Shaping a nanobody against a Leptospira response regulator

The target is a response regulatory domain-containing protein from Leptospira, possibly just one domain of it: MNFWLIDDDTIYIMIAKRFLAKDGRTKKLRDFQDGEVALKQLQTLSTNSEELPDAILLDINMPFMDGWQFLDEFKKIQGGLAKKITIFMVSSSVDERDIVKANSFPEVKGYLSKPLTQDHIQRLYNDLT

The starting binder is a nanobody: EVQLVESGGGLVQPGGSLRLSCAASGFTISDFNMHWVRQAPGKGLEWIGRISFEGDLDYAPSLKSLVTISRDNSKNTLYLQMNSLRAEDTATYYCVRLAIYSGNYYQAHWGQGTTVTVSS

This is the structural model for those sequences.
Amino acid sequence: MNFWLIDDDTIYIMIAKRFLAKDGRTKKLRDFQDGEVALKQLQTLSTNSEELPDAILLDINMPFMDGWQFLDEFKKIQGGLAKKITIFMVSSSVDERDIVKANSFPEVKGYLSKPLTQDHIQRLYNDLT
Amino acid sequence: EVQLVESGGGLVQPGGSLRLSCAASGFTISDFNMHWVRQAPGKGLEWIGRISFEGDLDYAPSLKSLVTISRDNSKNTLYLQMNSLRAEDTATYYCVRLAIYSGNYYQAHWGQGTTVTVSS
Repeated sequence: MNFWLIDDDTIYIMIAKRFLAKDGRTKKLRDFQDGEVALKQLQTLSTNSEELPDAILLDINMPFMDGWQFLDEFKKIQGGLAKKITIFMVSSSVDERDIVKANSFPEVKGYLSKPLTQDHIQRLYNDLT
Repeated sequence: EVQLVESGGGLVQPGGSLRLSCAASGFTISDFNMHWVRQAPGKGLEWIGRISFEGDLDYAPSLKSLVTISRDNSKNTLYLQMNSLRAEDTATYYCVRLAIYSGNYYQAHWGQGTTVTVSS
């Protein structure tokens, strides 16, 4: 499994990469602190299934392009990508309205509150396999 | 298998009332927080309200005087009562189950939706 982490919180990214790297099913990890940069990379890699992520951990609250704006742009390009990408939303908030909204996007499988836990890693892989 | 099936939509005149139903199967409706949301043509999602597993109600402030959420646990069914309907209430209405897993992992399950058209 290839994972991308799109989050402006560098401490969260560091911890998440450590948890994911411990799982032997994790093949490649990339991180982005800017959602627009991540979108451009998806388009650049659009035919490269080996380098495309299988799953994205997407933070909601980011400067410039927030997680909702990312999802709106992602749905426009997903049909041209070489493989299906699953999105998990990440937030410090447990506002049920945000959780419901997140799952209205068909690409979104689940919603995780910070901080990341080992149980989250098991849930991610259960939902991907 | 978790399923949510909305019904009761249709054409209604302005000023009228309508009750929507959401029949749940594969789970017990009173064990979960249940939500109603709607989407008007060409618009974003609008949250209407929820009933918690404990029975506590919460509504969008702009709709609070116009809607009532209830459930009938013996029929495993969620309801949305809407009154004083206006053209702007024309939308597809969805019921949504919120699932909370170990600690901080959440998923929502959506019904297919039922369409309400408010027109003279």

The structures and binding effects described here are model predictions, and experiments might show something different. Numbering runs sequentially along each chain, not by an antibody scheme, and residues belong to the binder unless marked as the target's.

On one side of the site, a target helix presents E96 to the binder's N33, H35 and R50, while V96, L98 and W110 cover target I99 and V100. On the other, the binder's CDR3 loop forms backbone hydrogen bonds with a strand at target Y111 and S113, and reaches across to target R123 and D127.

1. What does N33H/H35M/Y101Q/Y106W do to the starting design? It brings a large predicted loss. The original residues hydrogen-bond to target E96 and lie against target R123, V94, I99 and Y111. The variant cannot be placed reliably on the target, and no single substitution can be blamed.

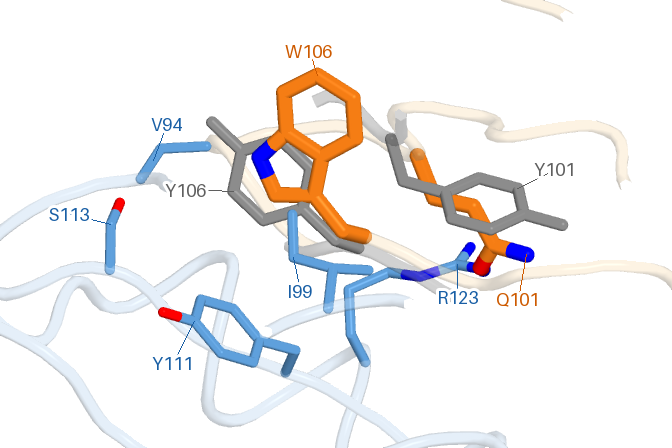
Y106W and Y101Q, with old side chains in gray, new ones in orange, and target V94, I99, Y111 and R123 in blue. In every panel, a dashed line is a polar contact in that particular model; the description keeps to bonds found in a majority of the models.

2. How does Y105I fare? It is inferior by the score. Y105 nestles among target F88, G110, L112 and R123 and hydrogen-bonds to target D127. Isoleucine picks up target H120 but loses target F88, G110 and D127, suggesting that it lacks the reach. Y101 and Q107 also lose a contact each.

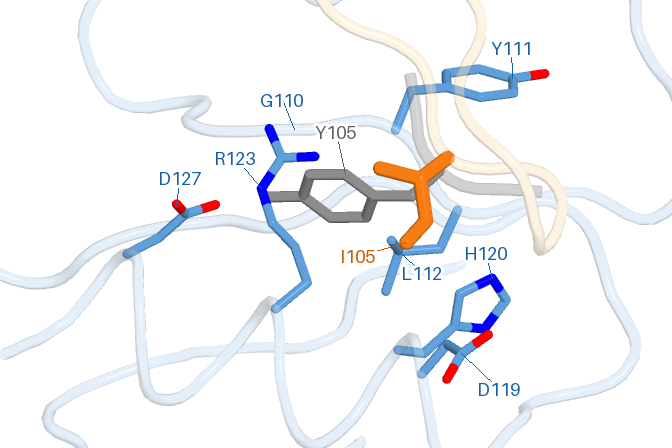
Y105I beside target L112, H120, R123 and D127.

3. What about Y105F? This is predicted to be harmful too. Phenylalanine keeps much of the packing, trading target G110 for H120, but cannot hydrogen-bond to target D127. The tyrosine's hydroxyl therefore appears to matter.

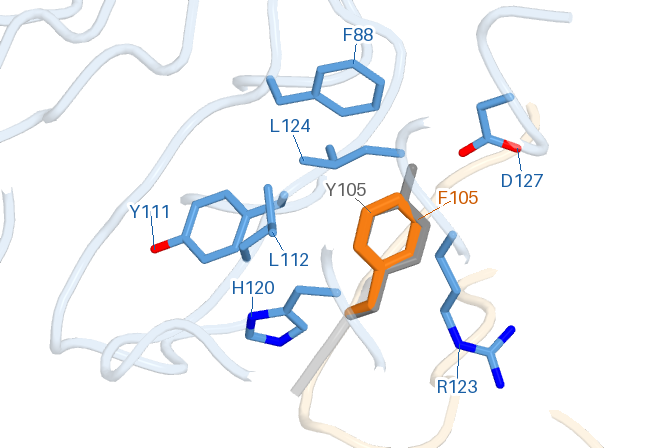
Y105F among target F88, L112, H120, R123 and D127.

4. Where does L98I/S102G/Y105F/Y106H land? It is far inferior by the score, with no dependable binding geometry. It disturbs contacts with both the helix and the strand, and again removes the hydroxyl at 105, but these effects cannot be separated.

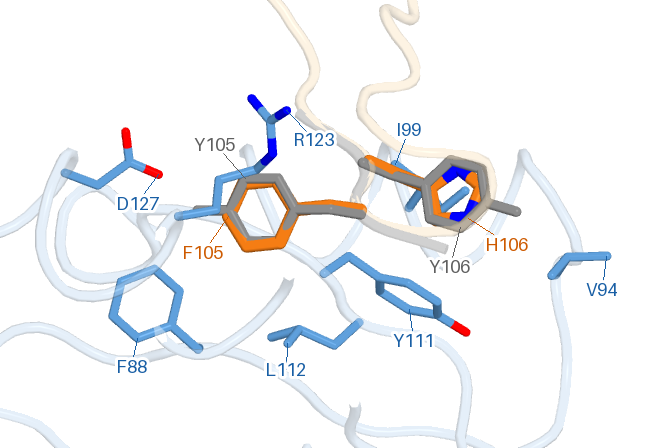
Y105F and Y106H with target F88, I99, Y111 and D127.

5. What comes of N104G? The result is a predicted gain, and this becomes the best design so far. Glycine retains asparagine's backbone pairing with target S113 and adds backbone hydrogen bonds to target S113 and H120. Without a side chain, the loop can probably turn more closely against the target.

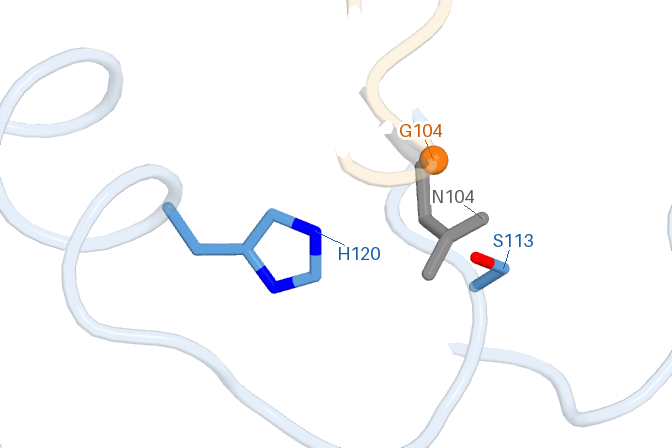
N104G next to target S113 and H120.

6. With G104 in place, how does Q107L do? It is predicted to be very harmful. Glutamine hydrogen-bonds to target D127 and the backbone of target K109, whereas leucine only grazes them. G104 also loses its bond to target H120. This spot seems to call for a polar side chain.

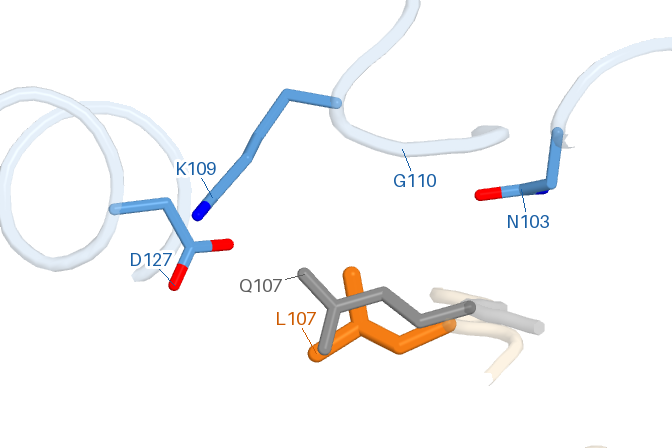
Q107L near target K109, G110 and D127.

7. What happens with A108R? A large predicted loss follows. Alanine sits against target N103 and hydrogen-bonds to it through the backbone. Arginine may be too bulky for so close an approach, though the modelled complex is too uncertain to confirm this.

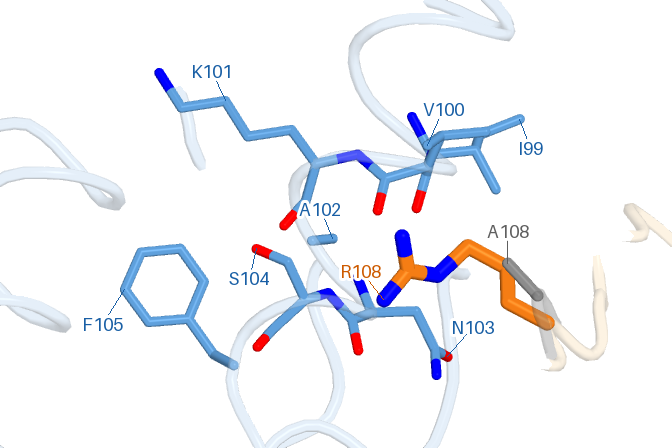
A108R laid onto the earlier design's pose, near target I99, V100 and N103.

8. Does I100T change anything? It gives a large predicted gain and is carried forward. Isoleucine only brushes target E96, and threonine makes no lasting contact, so the contacts do not explain the result. An effect on the loop's shape is one possibility.

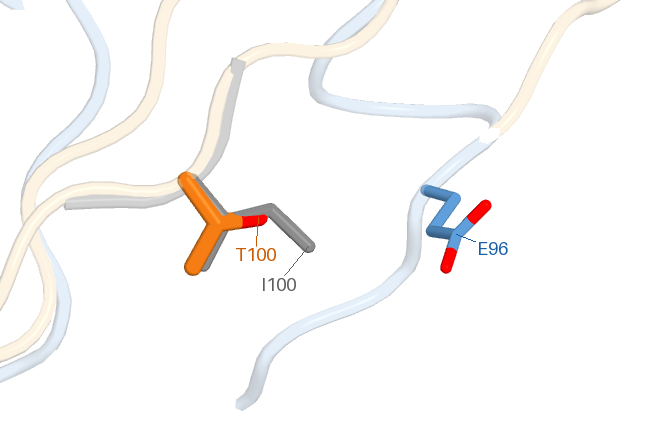
I100T with target E96.

9. How does L98S/Y101W/Y105I/Q107R compare? It is far inferior by the score to the best design so far, and its placement is unreliable. The replaced residues cover target I99 and R123 and hydrogen-bond to target K109 and D127. Y105I is unfavorable alone, but its share here is unknown.

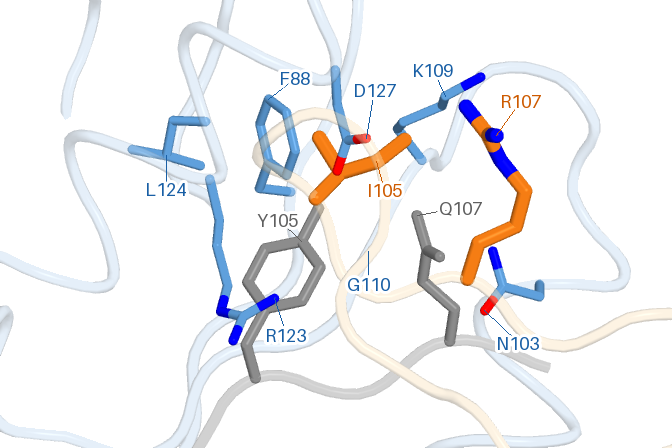
Y105I and Q107R overlaid on the earlier pose, with target F88, K109, R123 and D127.

10. What is the effect of S102G alone? The predicted loss is large. By now serine makes only glancing contact with target D119 and R123, and glycine makes no steady contact, a small difference for such an outcome. Glycine may leave this part of the loop too flexible.

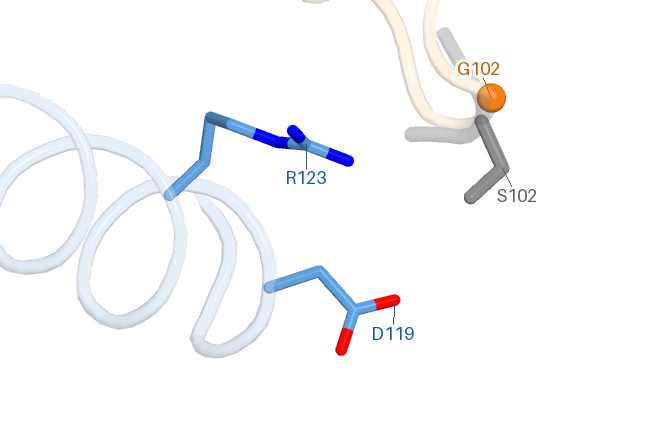
S102G near target D119 and R123.

11. What does I29V/N33S/L98V/S102P bring? It is predicted to be helpful, and all four substitutions are kept. S33 preserves the hydrogen bond to target E96, V98 still rests on target E96 and I99, and position 29 stays out of contact. P102 skims target D119 and may stiffen the loop, which would fit the glycine result, but no substitution can be credited individually.

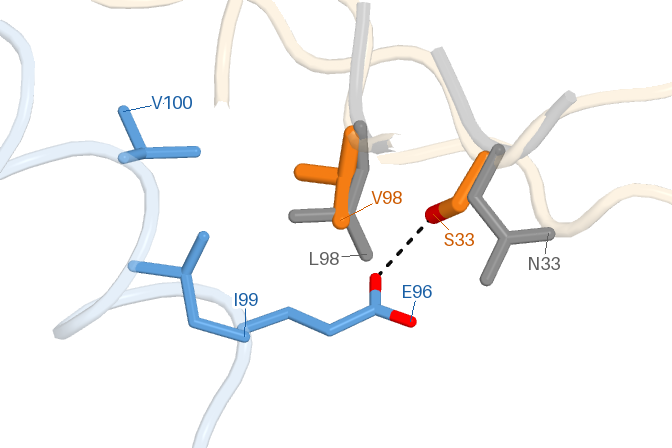
L98V and N33S beside target E96, I99 and V100.

12. How does G104K perform in this new background? It is inferior by the score. Lysine keeps the backbone pairing with target S113 and the bond to target H120, but exchanges the additional bond to target S113 for packing. That seems a poorer fit than glycine offers.

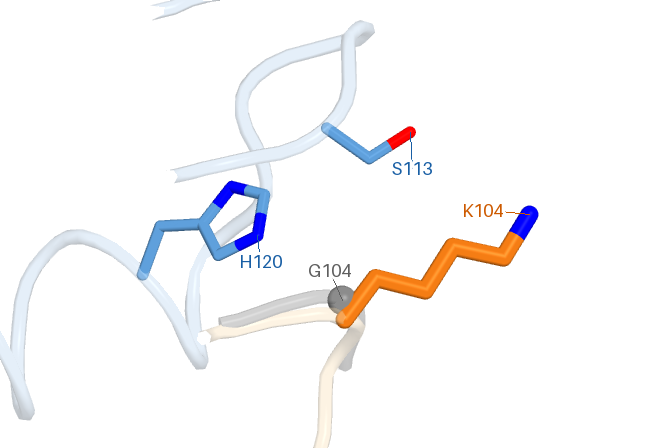
G104K with target S113 and H120.

13. What follows from Y105K/Y106W/Q107M/A108K? It is predicted to be very harmful, and no trustworthy complex emerges. The variant rewrites the stretch that follows the target strand, replacing both tyrosines, the glutamine that bonds to target K109 and the alanine against target I99 and N103. Any of these could contribute.

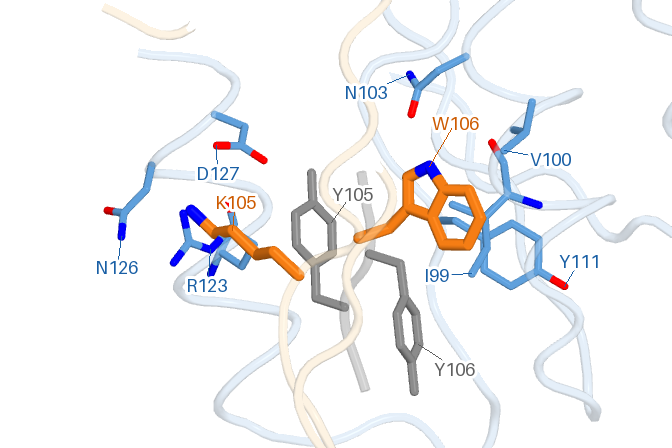
Y106W and Y105K placed on the earlier pose, with target I99, Y111, R123 and D127.

14. And Y101E/Y105D/Y106P/A108R? This is another large predicted loss, with the binding geometry unresolved. Three aromatic rings leave the interface. In addition, aspartate could repel target D127, and proline lacks the backbone NH that could pair with target Y111, although neither effect is isolated.

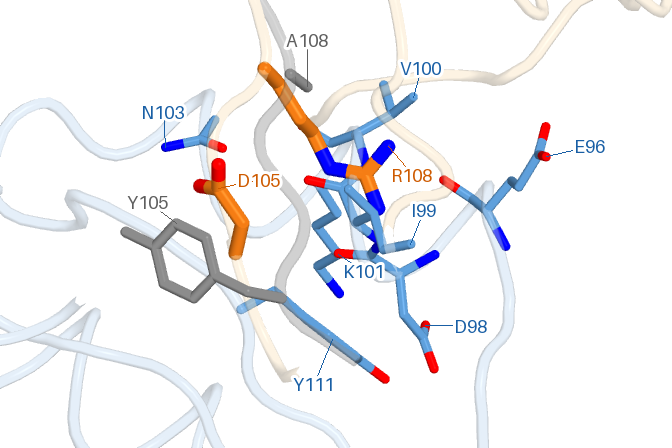
Y105D and A108R superimposed on the earlier pose, with target E96, I99, N103 and Y111.

15. What does G104V do? It is far inferior by the score. Glycine's hydrogen bonds to target S113 and H120 disappear, and valine leans on target R123 instead. Y101 loses its contact with target R123, and G103 its bond to target H120. Valine branches close to the backbone, so it probably distorts the turn more than asparagine or lysine does.

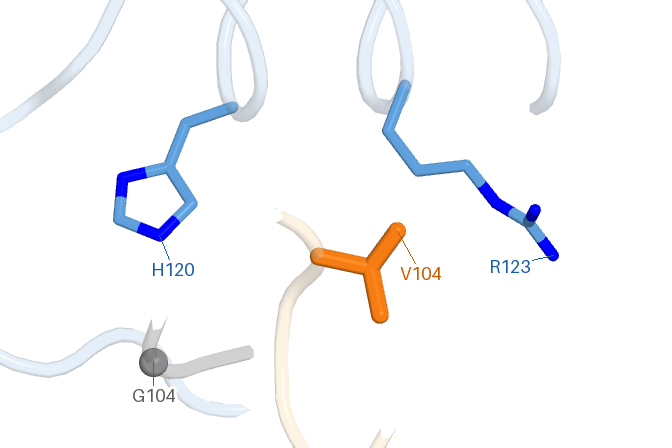
G104V with the old binder laid onto the new pose, near target H120 and R123.

16. How does S33G/V96T/Y101F/Y105Q turn out? It is predicted to be very harmful. It removes a hydroxyl that bonds to target E96, adds polarity beside target V100 and replaces two tyrosines that touch target R123. The new contacts are too uncertain to show which change matters most.

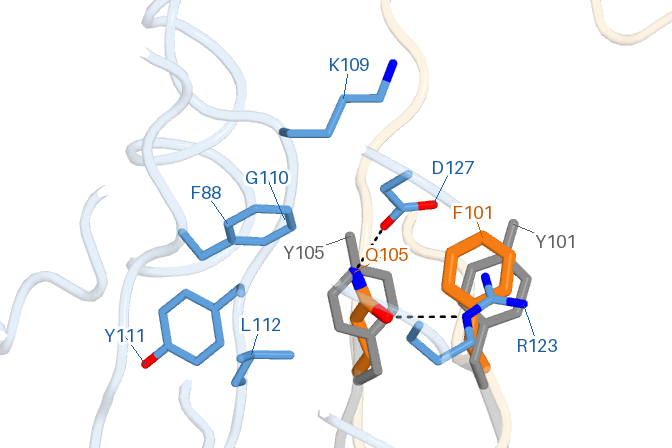
Y105Q and Y101F with target F88, L112, R123 and D127.

17. What about Y101Q by itself? It produces a large predicted loss. Glutamine still lies against target R123 and even hydrogen-bonds to it, while Q107 regains a bond to target D127 and Y105 loses touch with target G110. The contacts do not readily explain the loss, though an aromatic ring may suit arginine's flat, charged group better than an amide does.

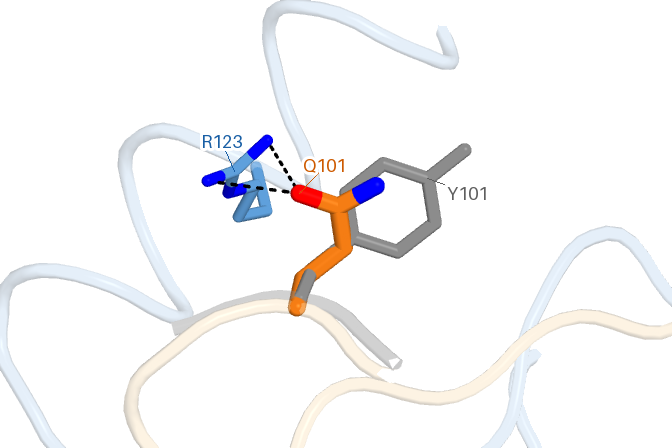
Y101Q beside target R123.

The best design overall is variant 11, which carries I29V/N33S/L98V/I100T/S102P/N104G. It is far superior to the start by the score, and its interface is predicted with confidence.

Its sequence is: EVQLVESGGGLVQPGGSLRLSCAASGFTVSDFSMHWVRQAPGKGLEWIGRISFEGDLDYAPSLKSLVTISRDNSKNTLYLQMNSLRAEDTATYYCVRVATYPGGYYQAHWGQGTTVTVSS

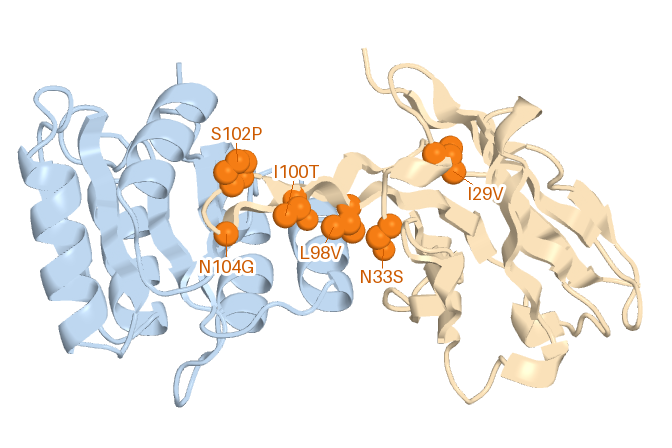
The final complex, with the target in pale blue, the binder in pale orange and the side chains that differ from the start as orange spheres.

What does this target want from a binder? Along the helix, the predictions favor a design with polar partners for target E96: hydrogen bonds from S33 and H35, and a salt bridge from R50. Around them, W47 meets target R97, and V96, V98, A108 and W110 provide nonpolar cover for target I99, V100 and N103. Most of these roles rest on the modelled structure, without single substitutions to test them.

Along the strand, the predictions favor close backbone pairing, with glycine at 104 against target S113 and Y106 against target Y111. They prefer tyrosine at 105, for both its ring and its bond to target D127, tyrosine at 101 against target R123, and glutamine at 107 for the backbone of target K109. Threonine is favored over isoleucine at 100, a reminder that residues with little direct contact can matter.

The predictions argue against replacing G104, especially with valine, and against glycine at 102, leucine at 107 or arginine at 108. They also disfavor every tested variant that replaces Y101, Y105 or Y106, even one that adds hydrogen bonds.